# A helical minibinder on a bacterial pyrophosphokinase

The surface the binder covers is a stretch of strands bordered by loops and short lengths of helix, with aromatic, acidic and basic side chains close together. It belongs to bacterial 2-amino-4-hydroxy-6-hydroxymethyldihydropteridine pyrophosphokinase, an enzyme of folate synthesis. The binder is a helical protein of 87 residues. All structures and outcomes here are computed predictions, and none comes from an experiment.

Target sequence: MGRAYLSLGSNIDAGRWLAAGVAELRERFGRIDVSPVYRSAAVGFDGPDFLNLAVGLESDLGPEALNDWLHALEDRHGRVRGGDRYASRTLDVDIVLYDDLVLTGAGHLELPRGELRHAFVLKPMADIAPDLRHPVTGQTMAALWAAFPADKEPLSDEKLAL

Starting binder: QENLEELLDIIFKSRYFRRFMRRIHREFSFFLYDLFQVSDSGDGDDKEEKFIKIFKEFIKEFFRDFEKFLEEFAYELEEFFEEEEEQ

Predicted complex (target, then binder):
Amino acid sequence: MGRAYLSLGSNIDAGRWLAAGVAELRERFGRIDVSPVYRSAAVGFDGPDFLNLAVGLESDLGPEALNDWLHALEDRHGRVRGGDRYASRTLDVDIVLYDDLVLTGAGHLELPRGELRHAFVLKPMADIAPDLRHPVTGQTMAALWAAFPADKEPLSDEKLAL
Amino acid sequence: QENLEELLDIIFKSRYFRRFMRRIHREFSFFLYDLFQVSDSGDGDDKEEKFIKIFKEFIKEFFRDFEKFLEEFAYELEEFFEEEEEQ
């Protein structure tokens, strides 16, 4: 068993696809910790807002197997049934942390995930795991969030029943 | 020529390509925001160093996401070429 922290995001019908993703994670892994949902806007581009959240769970899958399983989940929860067969996937699910593992290099499974440096990942993580230490710096998620520059990457709360 | 156009159509309609574009769009937005922050600061001896760091981080994230796209898309290419062999 390993402790995994995930970041979920979507910018097309985001409430629907986040709800679907969380429901499947709960079905597969049982009890999970789910953060508040946050809305953010793209800077410098016109585009739909993102909604993001974090999930904490106990995984019977190792990090590579969990990553593969999450890719399959993305495939199931971004497809429009009966519509355009080229409909885009709208749900992203990434592993942010898995235990205290540090994986670096050219592979696509990077731990800690680089996006942890951004508010849309860090804030939800600090909400569900404030005392969790970054495996490289040793700082807690709460300390990292407290040090995050005010107003740099604005977030607003989004009410969503998950 | 026509095979190239068909291949490009498959690429641009791929869900993995669309995921890659979503991620790059967000990372480019952060890149621009960080550049504006350094550009708006007063005179500072380390402006060039900060610009280089911001640029390196963007490039690192771009290639991480691109490599993931290529690995995921390889499966779609195998399916495409298998269909051509069956015809």
């Amino acid at each position: 068993m390993g402790r995994a922290y995930l970041s979920l995001g979507s910018n097309i019908d985001a409430g629907r696809w986040l709800a679907a993703g969380v429901a499947e994670l709960r079905e597969r892994f049982g009890r999970i910790d789910v953060s508040p949902v946050y809305r953010s806007a793209a800077v410098g581009f016109d585009g739909p807002d993102f909604l993001n959240l974090a999930v904490g769970l106990e995984s019977d899958l190792g990090p590579e197997a969990l990553n593969d399983w999450l890719h399959a989940l993305e495939d199931r929860h971004g497809r429009v049934r009966g519509g355009d067969r080229y409909a885009s996937r709208t749900l992203d699910v990434d592993i942010v942390l898995y235990d205290d593992l540090v994986l670096t290099g050219a592979g696509h499974l990077e731990l800690p995930r680089g996006e942890l440096r951004h508010a849309f990942v860090l804030k939800p993580m600090a909400d569900i795991a404030p005392d969790l230490r970054h495996p490289v710096t040793g700082q807690t998620m709460a300390a990292l969030w407290a040090a995050f520059p005010a107003d740099k990457e604005p977030l607003s709360d989004e009410k969503l029943a998950l | 020529q026509e095979n190239l156009e068909e291949l490009l159509d498959i690429i641009f309609k791929s869900r993995y390509f669309r995921r890659f574009m979503r991620r790059i769009h967000r990372e480019f937005s952060f890149f621009l925001y960080d550049l504006f922050q350094v550009s708006d600061s007063g005179d500072g001896d380390d402006k060039e160093e900060k610009f280089i760091k911001i640029f390196k981080e963007f490039i690192k994230e771009f290639f991480r996401d691109f490599e993931k796209f290529l690995e995921e898309f390889a499966y779609e290419l195998e399916e495409f070429f298998e269909e051509e062999e069956e015809q």

Each trial applies one or more swaps to the running best and is compared with it.

## Helix 2 and the target's strands and loops

Trial 1 makes R22F in binder helix 2, and predicted binding is essentially unchanged. Neither the start nor the variant settles reliably on the target, so there are no contacts to compare. The start remains the running best.

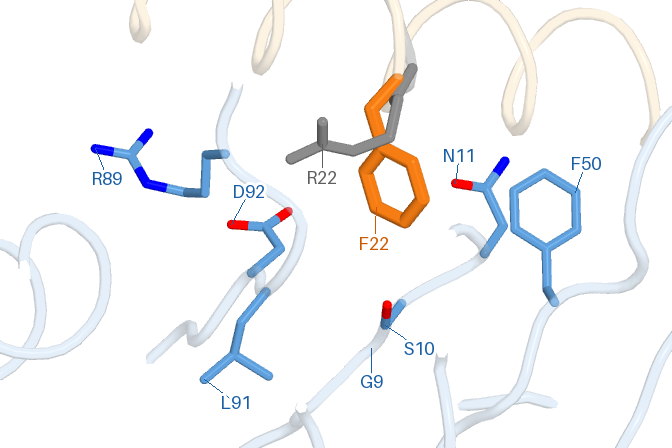
R22F near target N11, F50, R89 and D92, with the old side chain in gray, the new one in orange and target residues in blue. The close-ups each come from a single predicted structure, whose polar contacts are dashed; the text counts only contacts that most of the models share.

Trial 2 pairs H25K/R26Q, also in helix 2, and the modelled interaction gets much stronger. The binder now has a well-defined placement. Its K25 lies against target F45 and F50, while its Q26 hydrogen-bonds to target S40 and N52 and rests against F50 and F120. Lysine's long hydrocarbon stem plausibly suits the aromatic rings, and glutamine's amide can both donate and accept hydrogen bonds. Neither swap can be credited alone, and both enter the running best.

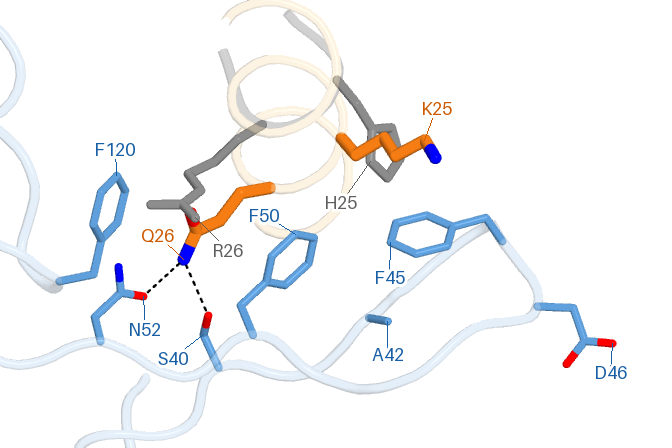
H25K/R26Q with target S40, F45, F50, N52 and F120.

Trial 3, F28Y, is predicted to strengthen binding. Binder F28 only grazes the target loop at V43 and G44, whereas the tyrosine sits against G44. Glycine leaves its backbone exposed to a flat ring, and the added hydroxyl may suit this partly solvated edge. The gain comes despite the loss of a salt bridge from binder R23 to target D94. Y28 is carried forward.

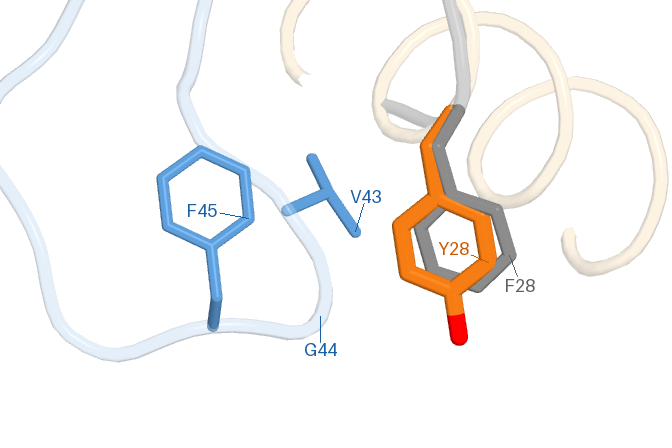
F28Y beside target V43, G44 and F45.

Trial 4 repeats R22F on this running best, and the modelled interaction gets much weaker. Binder R22 forms a salt bridge with target D92, hydrogen-bonds to N11 and the backbone of R89, and lies against F50, T90 and D92. Phenylalanine touches target G9, S10, N11 and F50 but supplies none of the polar bonds, which probably explains the loss. A swap that makes no difference in a poorly placed binder can matter greatly once there is an interface to disturb. R22 stays.

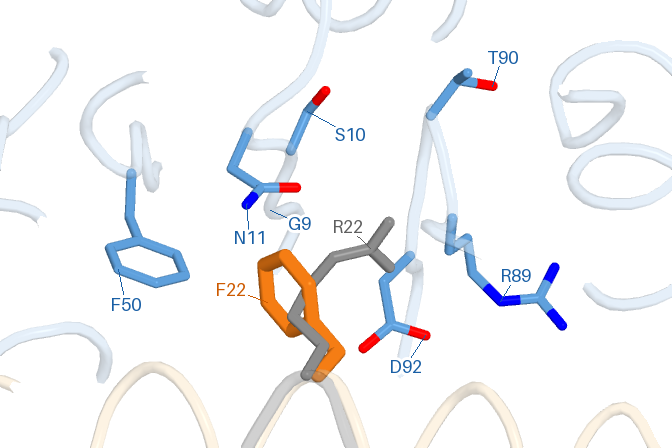
R22F among target N11, F50, R89, T90 and D92.

## Contacts across the binder's helices

Trial 5 combines L32R/E72R and is predicted to weaken binding sharply. In the running best, L32 of helix 2 meets target V43, and E72 of helix 3 forms a salt bridge with target R113. The variant has no dependable placement. Putting a charge against valine and an arginine opposite another arginine could each do harm, and the trial cannot separate them. Both swaps are dropped.

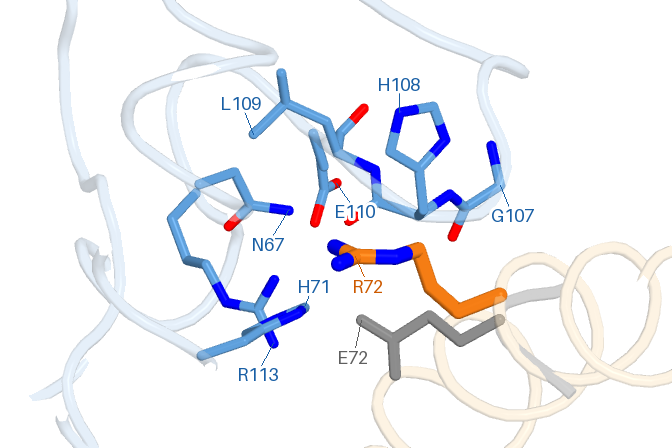
E72R, with the variant laid onto the earlier design's pose, near target H108, E110 and R113.

With F12W/R22E in trial 6, the modelled interaction becomes far weaker. Binder F12, in helix 1, normally touches target Y86, but this variant cannot be placed with confidence. Glutamate at 22 would face target D92 with the same charge, a likely problem given trial 4, although the bulkier tryptophan may contribute. Neither is kept.

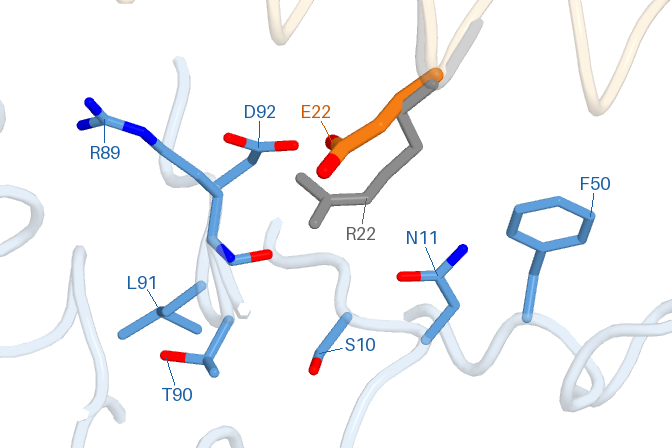
R22E near target N11, F50 and D92.

Trial 7 tests Y75E in helix 3, and predicted binding weakens greatly. Binder Y75 lies against target H108. The glutamate keeps that contact and adds a hydrogen bond, and binder R15, R18 and R23 gain contacts elsewhere. These changes do not explain the result, though a broad ring may cover the histidine better than a carboxylate does. Y75 stays.

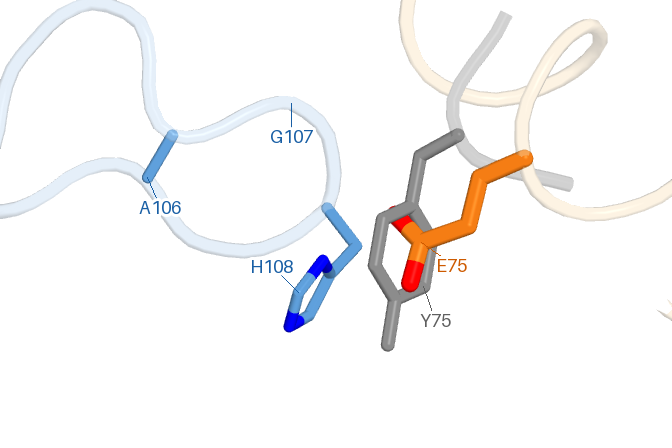
Y75E beside target A106, G107 and H108.

In trial 8, K13Y/Y33E makes the modelled interaction much weaker. At binder position 13 in helix 1, tyrosine keeps the contact with target Y86 but loses the one with R85, along with a like-charge approach. At 33 in helix 2, glutamate still meets target P154 and also reaches V43. Replacing a ring with a charge beside these nonpolar residues may be costly, but neither swap is isolated. The pair is discarded.

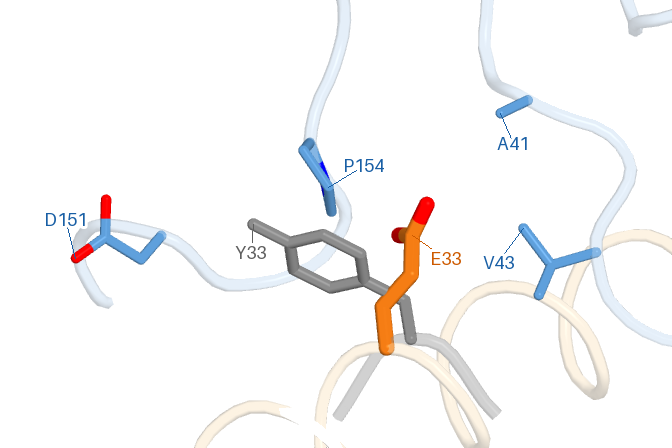
Y33E with target A41, V43, D151 and P154.

## The target's acidic patch

Trial 9 makes R19K in helix 2, and the modelled interaction gets stronger. Binder R19 forms salt bridges with target E74, D92 and D94, but also comes close to the positive R113. Lysine keeps those bridges and the contact with D92, while the approach to R113 disappears. Its compact charged tip seems to serve the acids with less repulsion. Binder R15 also gains a hydrogen bond to the backbone of target H71. K19 joins the running best.

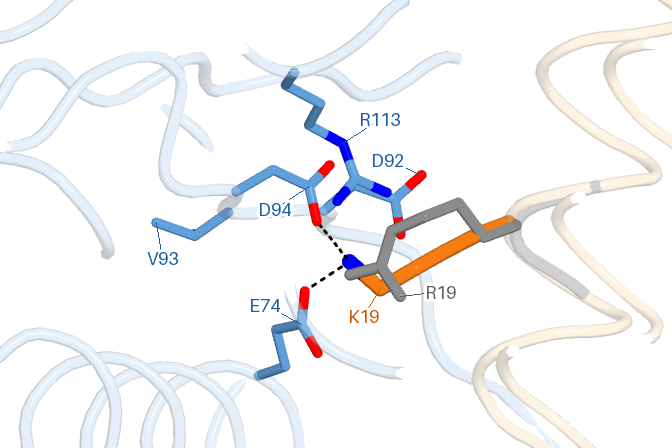
R19K among target E74, D92, D94 and R113.

## Helix 3 and the edges of the site

Trial 10, E71D in helix 3, leaves predicted binding about level. Either acid only brushes target G107, so shortening the side chain changes little. The running best keeps E71.

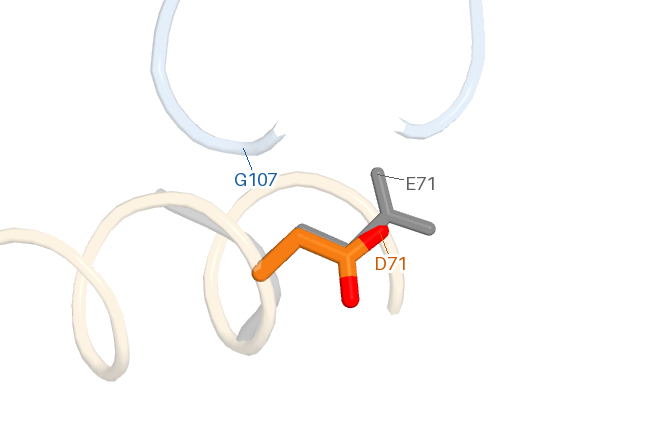
E71D near target G107.

Trial 11 introduces K68Y in helix 3, which is predicted to weaken binding substantially. Binder K68 forms a salt bridge with target E110, though it also sits near R113. Tyrosine lies against E110 and hydrogen-bonds to it, but carries no charge. A flexible positive side chain appears to suit this spot better than a neutral ring, and K68 stays.

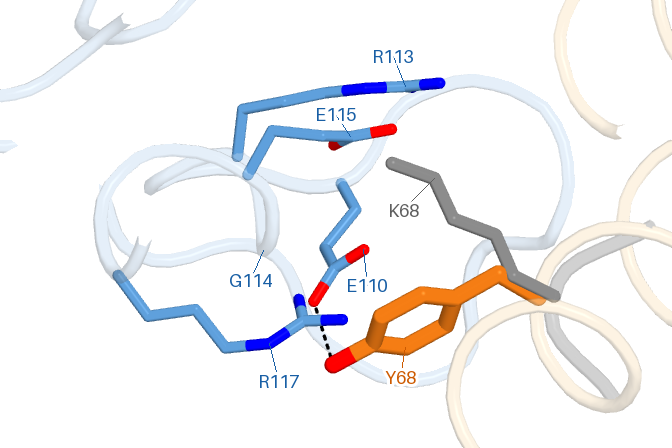
K68Y with target E110, R113 and E115.

For F30I in trial 12, the modelled interaction gets weaker. Binder F30, in helix 2, spans target S40, F120, E153 and P154. Isoleucine reaches only F120 and E153, and binder K19 loses its close fit against target D92. The smaller, branched side chain probably fills this space less well, so F30 is retained.

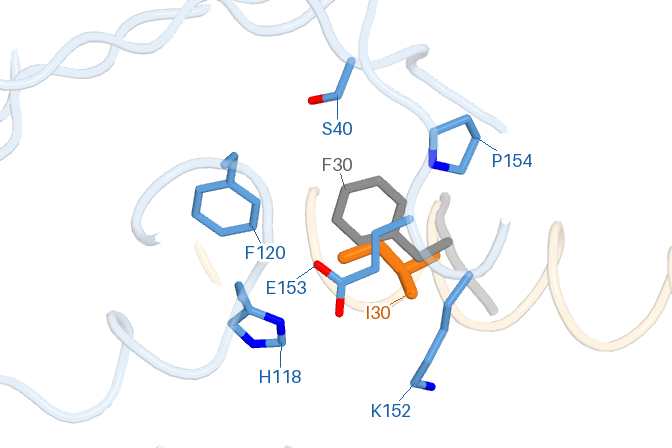
F30I among target S40, F120, E153 and P154.

Trial 13 joins R23K/K68Y, and predicted binding is far weaker. At binder position 23, lysine behaves like arginine, forming a salt bridge with target E115 while staying near R113. Binder Y68 touches target E110 without a salt bridge or hydrogen bond. K68Y causes a large loss alone and could account for this one, leaving the effect of R23K unknown. Neither is adopted.

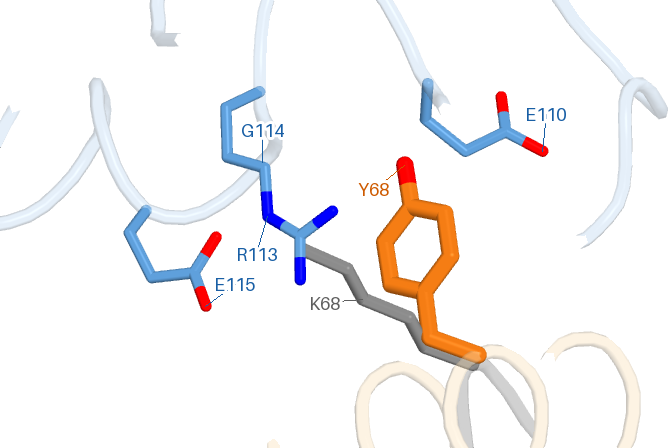
K68Y near target E110, R113, G114 and E115.

Trial 14 shortens a helix 3 acid with E72D, and the modelled interaction holds roughly steady. The aspartate gives up the salt bridge to target R113 and only skims G107 and H108. Binder K68 also loses its bridge to target E110. These pairings therefore seem dispensable here, so the cost of K68Y may involve the ring's bulk or shape as well as the missing charge. E72 remains.

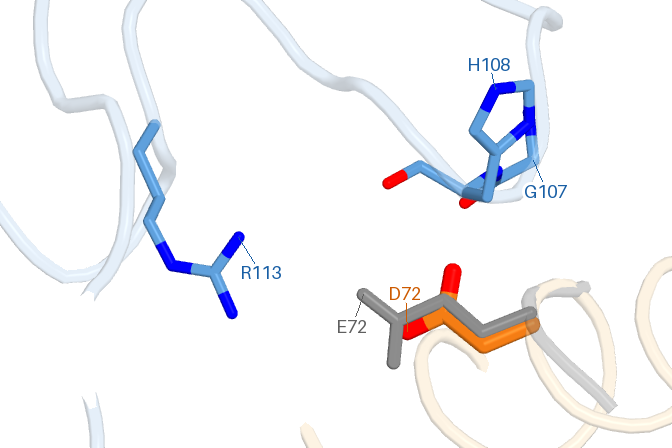
E72D near target G107, H108 and R113.

## The middle of helix 2 and its neighbours

Trial 15 combines R22F/K68Y and is predicted to weaken binding by a wide margin. Binder F22 touches target G9, S10, N11, F50 and D92, but loses arginine's salt bridge to D92 and its hydrogen bonds to N11 and the T90 backbone. Binder Y68 lies against target H108 instead of pairing with E110. Binder R23 gains bridges to target D92 and D94, while R15 and Y16 lose contacts around target H71 and E74. Each swap is costly alone, and the rearrangement does not rescue the pair, which is dropped.

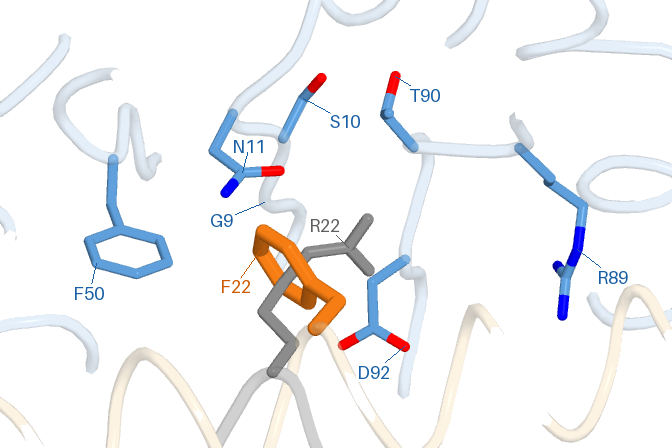
R22F with target G9, S10, N11, F50 and D92.

Trial 16 reverses a charge with K25D, and the modelled interaction gets much weaker. Binder K25 lies along target F45 and F50. Aspartate leaves F50, touches A42, V43 and F45, and hydrogen-bonds to the backbone of V43 and G44. The binder shifts, so that its K19 and R22 both lose their bridges to target D92, and R22 its bond to N11. The short acid seems to gain local hydrogen bonds at the expense of the central pairings. K25 stays.

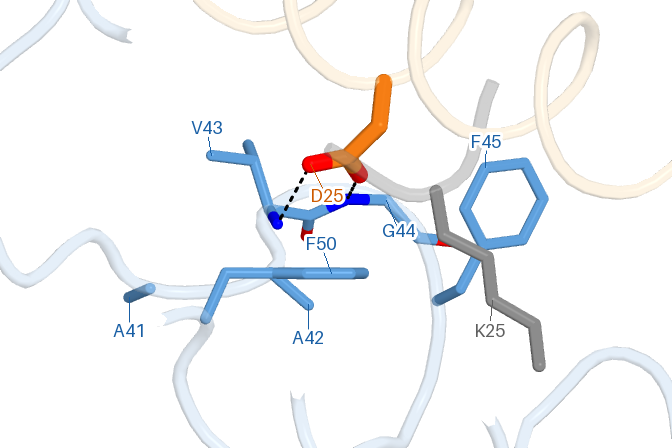
K25D beside target A42, V43, G44, F45 and F50.

## The assembled interface

The best design overall is the one from trial 9, carrying R19K/H25K/R26Q/F28Y. It has a confidently modelled interface and is predicted to bind far more strongly than the start.

Final binder: QENLEELLDIIFKSRYFRKFMRRIKQEYSFFLYDLFQVSDSGDGDDKEEKFIKIFKEFIKEFFRDFEKFLEEFAYELEEFFEEEEEQ

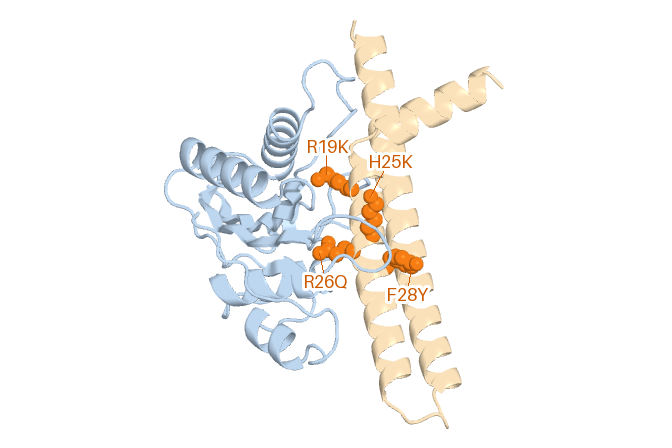
The final complex, with the target in pale blue, the binder in pale orange and side chains that differ from the start as orange spheres.

## What this target wants

The predictions favor a binder whose helix 2 presents positive charges to the target's acidic patch. Lysine at binder position 19 reaches target E74, D92 and D94 while keeping clear of R113, and arginine at 22 combines a bridge to D92 with hydrogen bonds. Next to these, lysine at 25 and glutamine at 26 are favored as a pair, offering a long stem for target F45 and F50 and an amide for S40 and N52.

Around this centre, the models prefer aromatic rings: tyrosine at binder position 28 against target G44, phenylalanine at 30 by F120 and P154, and tyrosine at 75 against H108. Helix 3 also does better with lysine than tyrosine at 68, while either acid is tolerated at 71 and 72. Binder L32 and Y33 are reasonable to keep, though they are tested only in paired swaps.

The predictions argue against losing the positive charge at 22, a short acid at 25, a smaller branched residue at 30, tyrosine at 68 and glutamate at 75. A new hydrogen bond is no assurance of stronger modelled binding, especially when the binder shifts away from its pairings with target D92.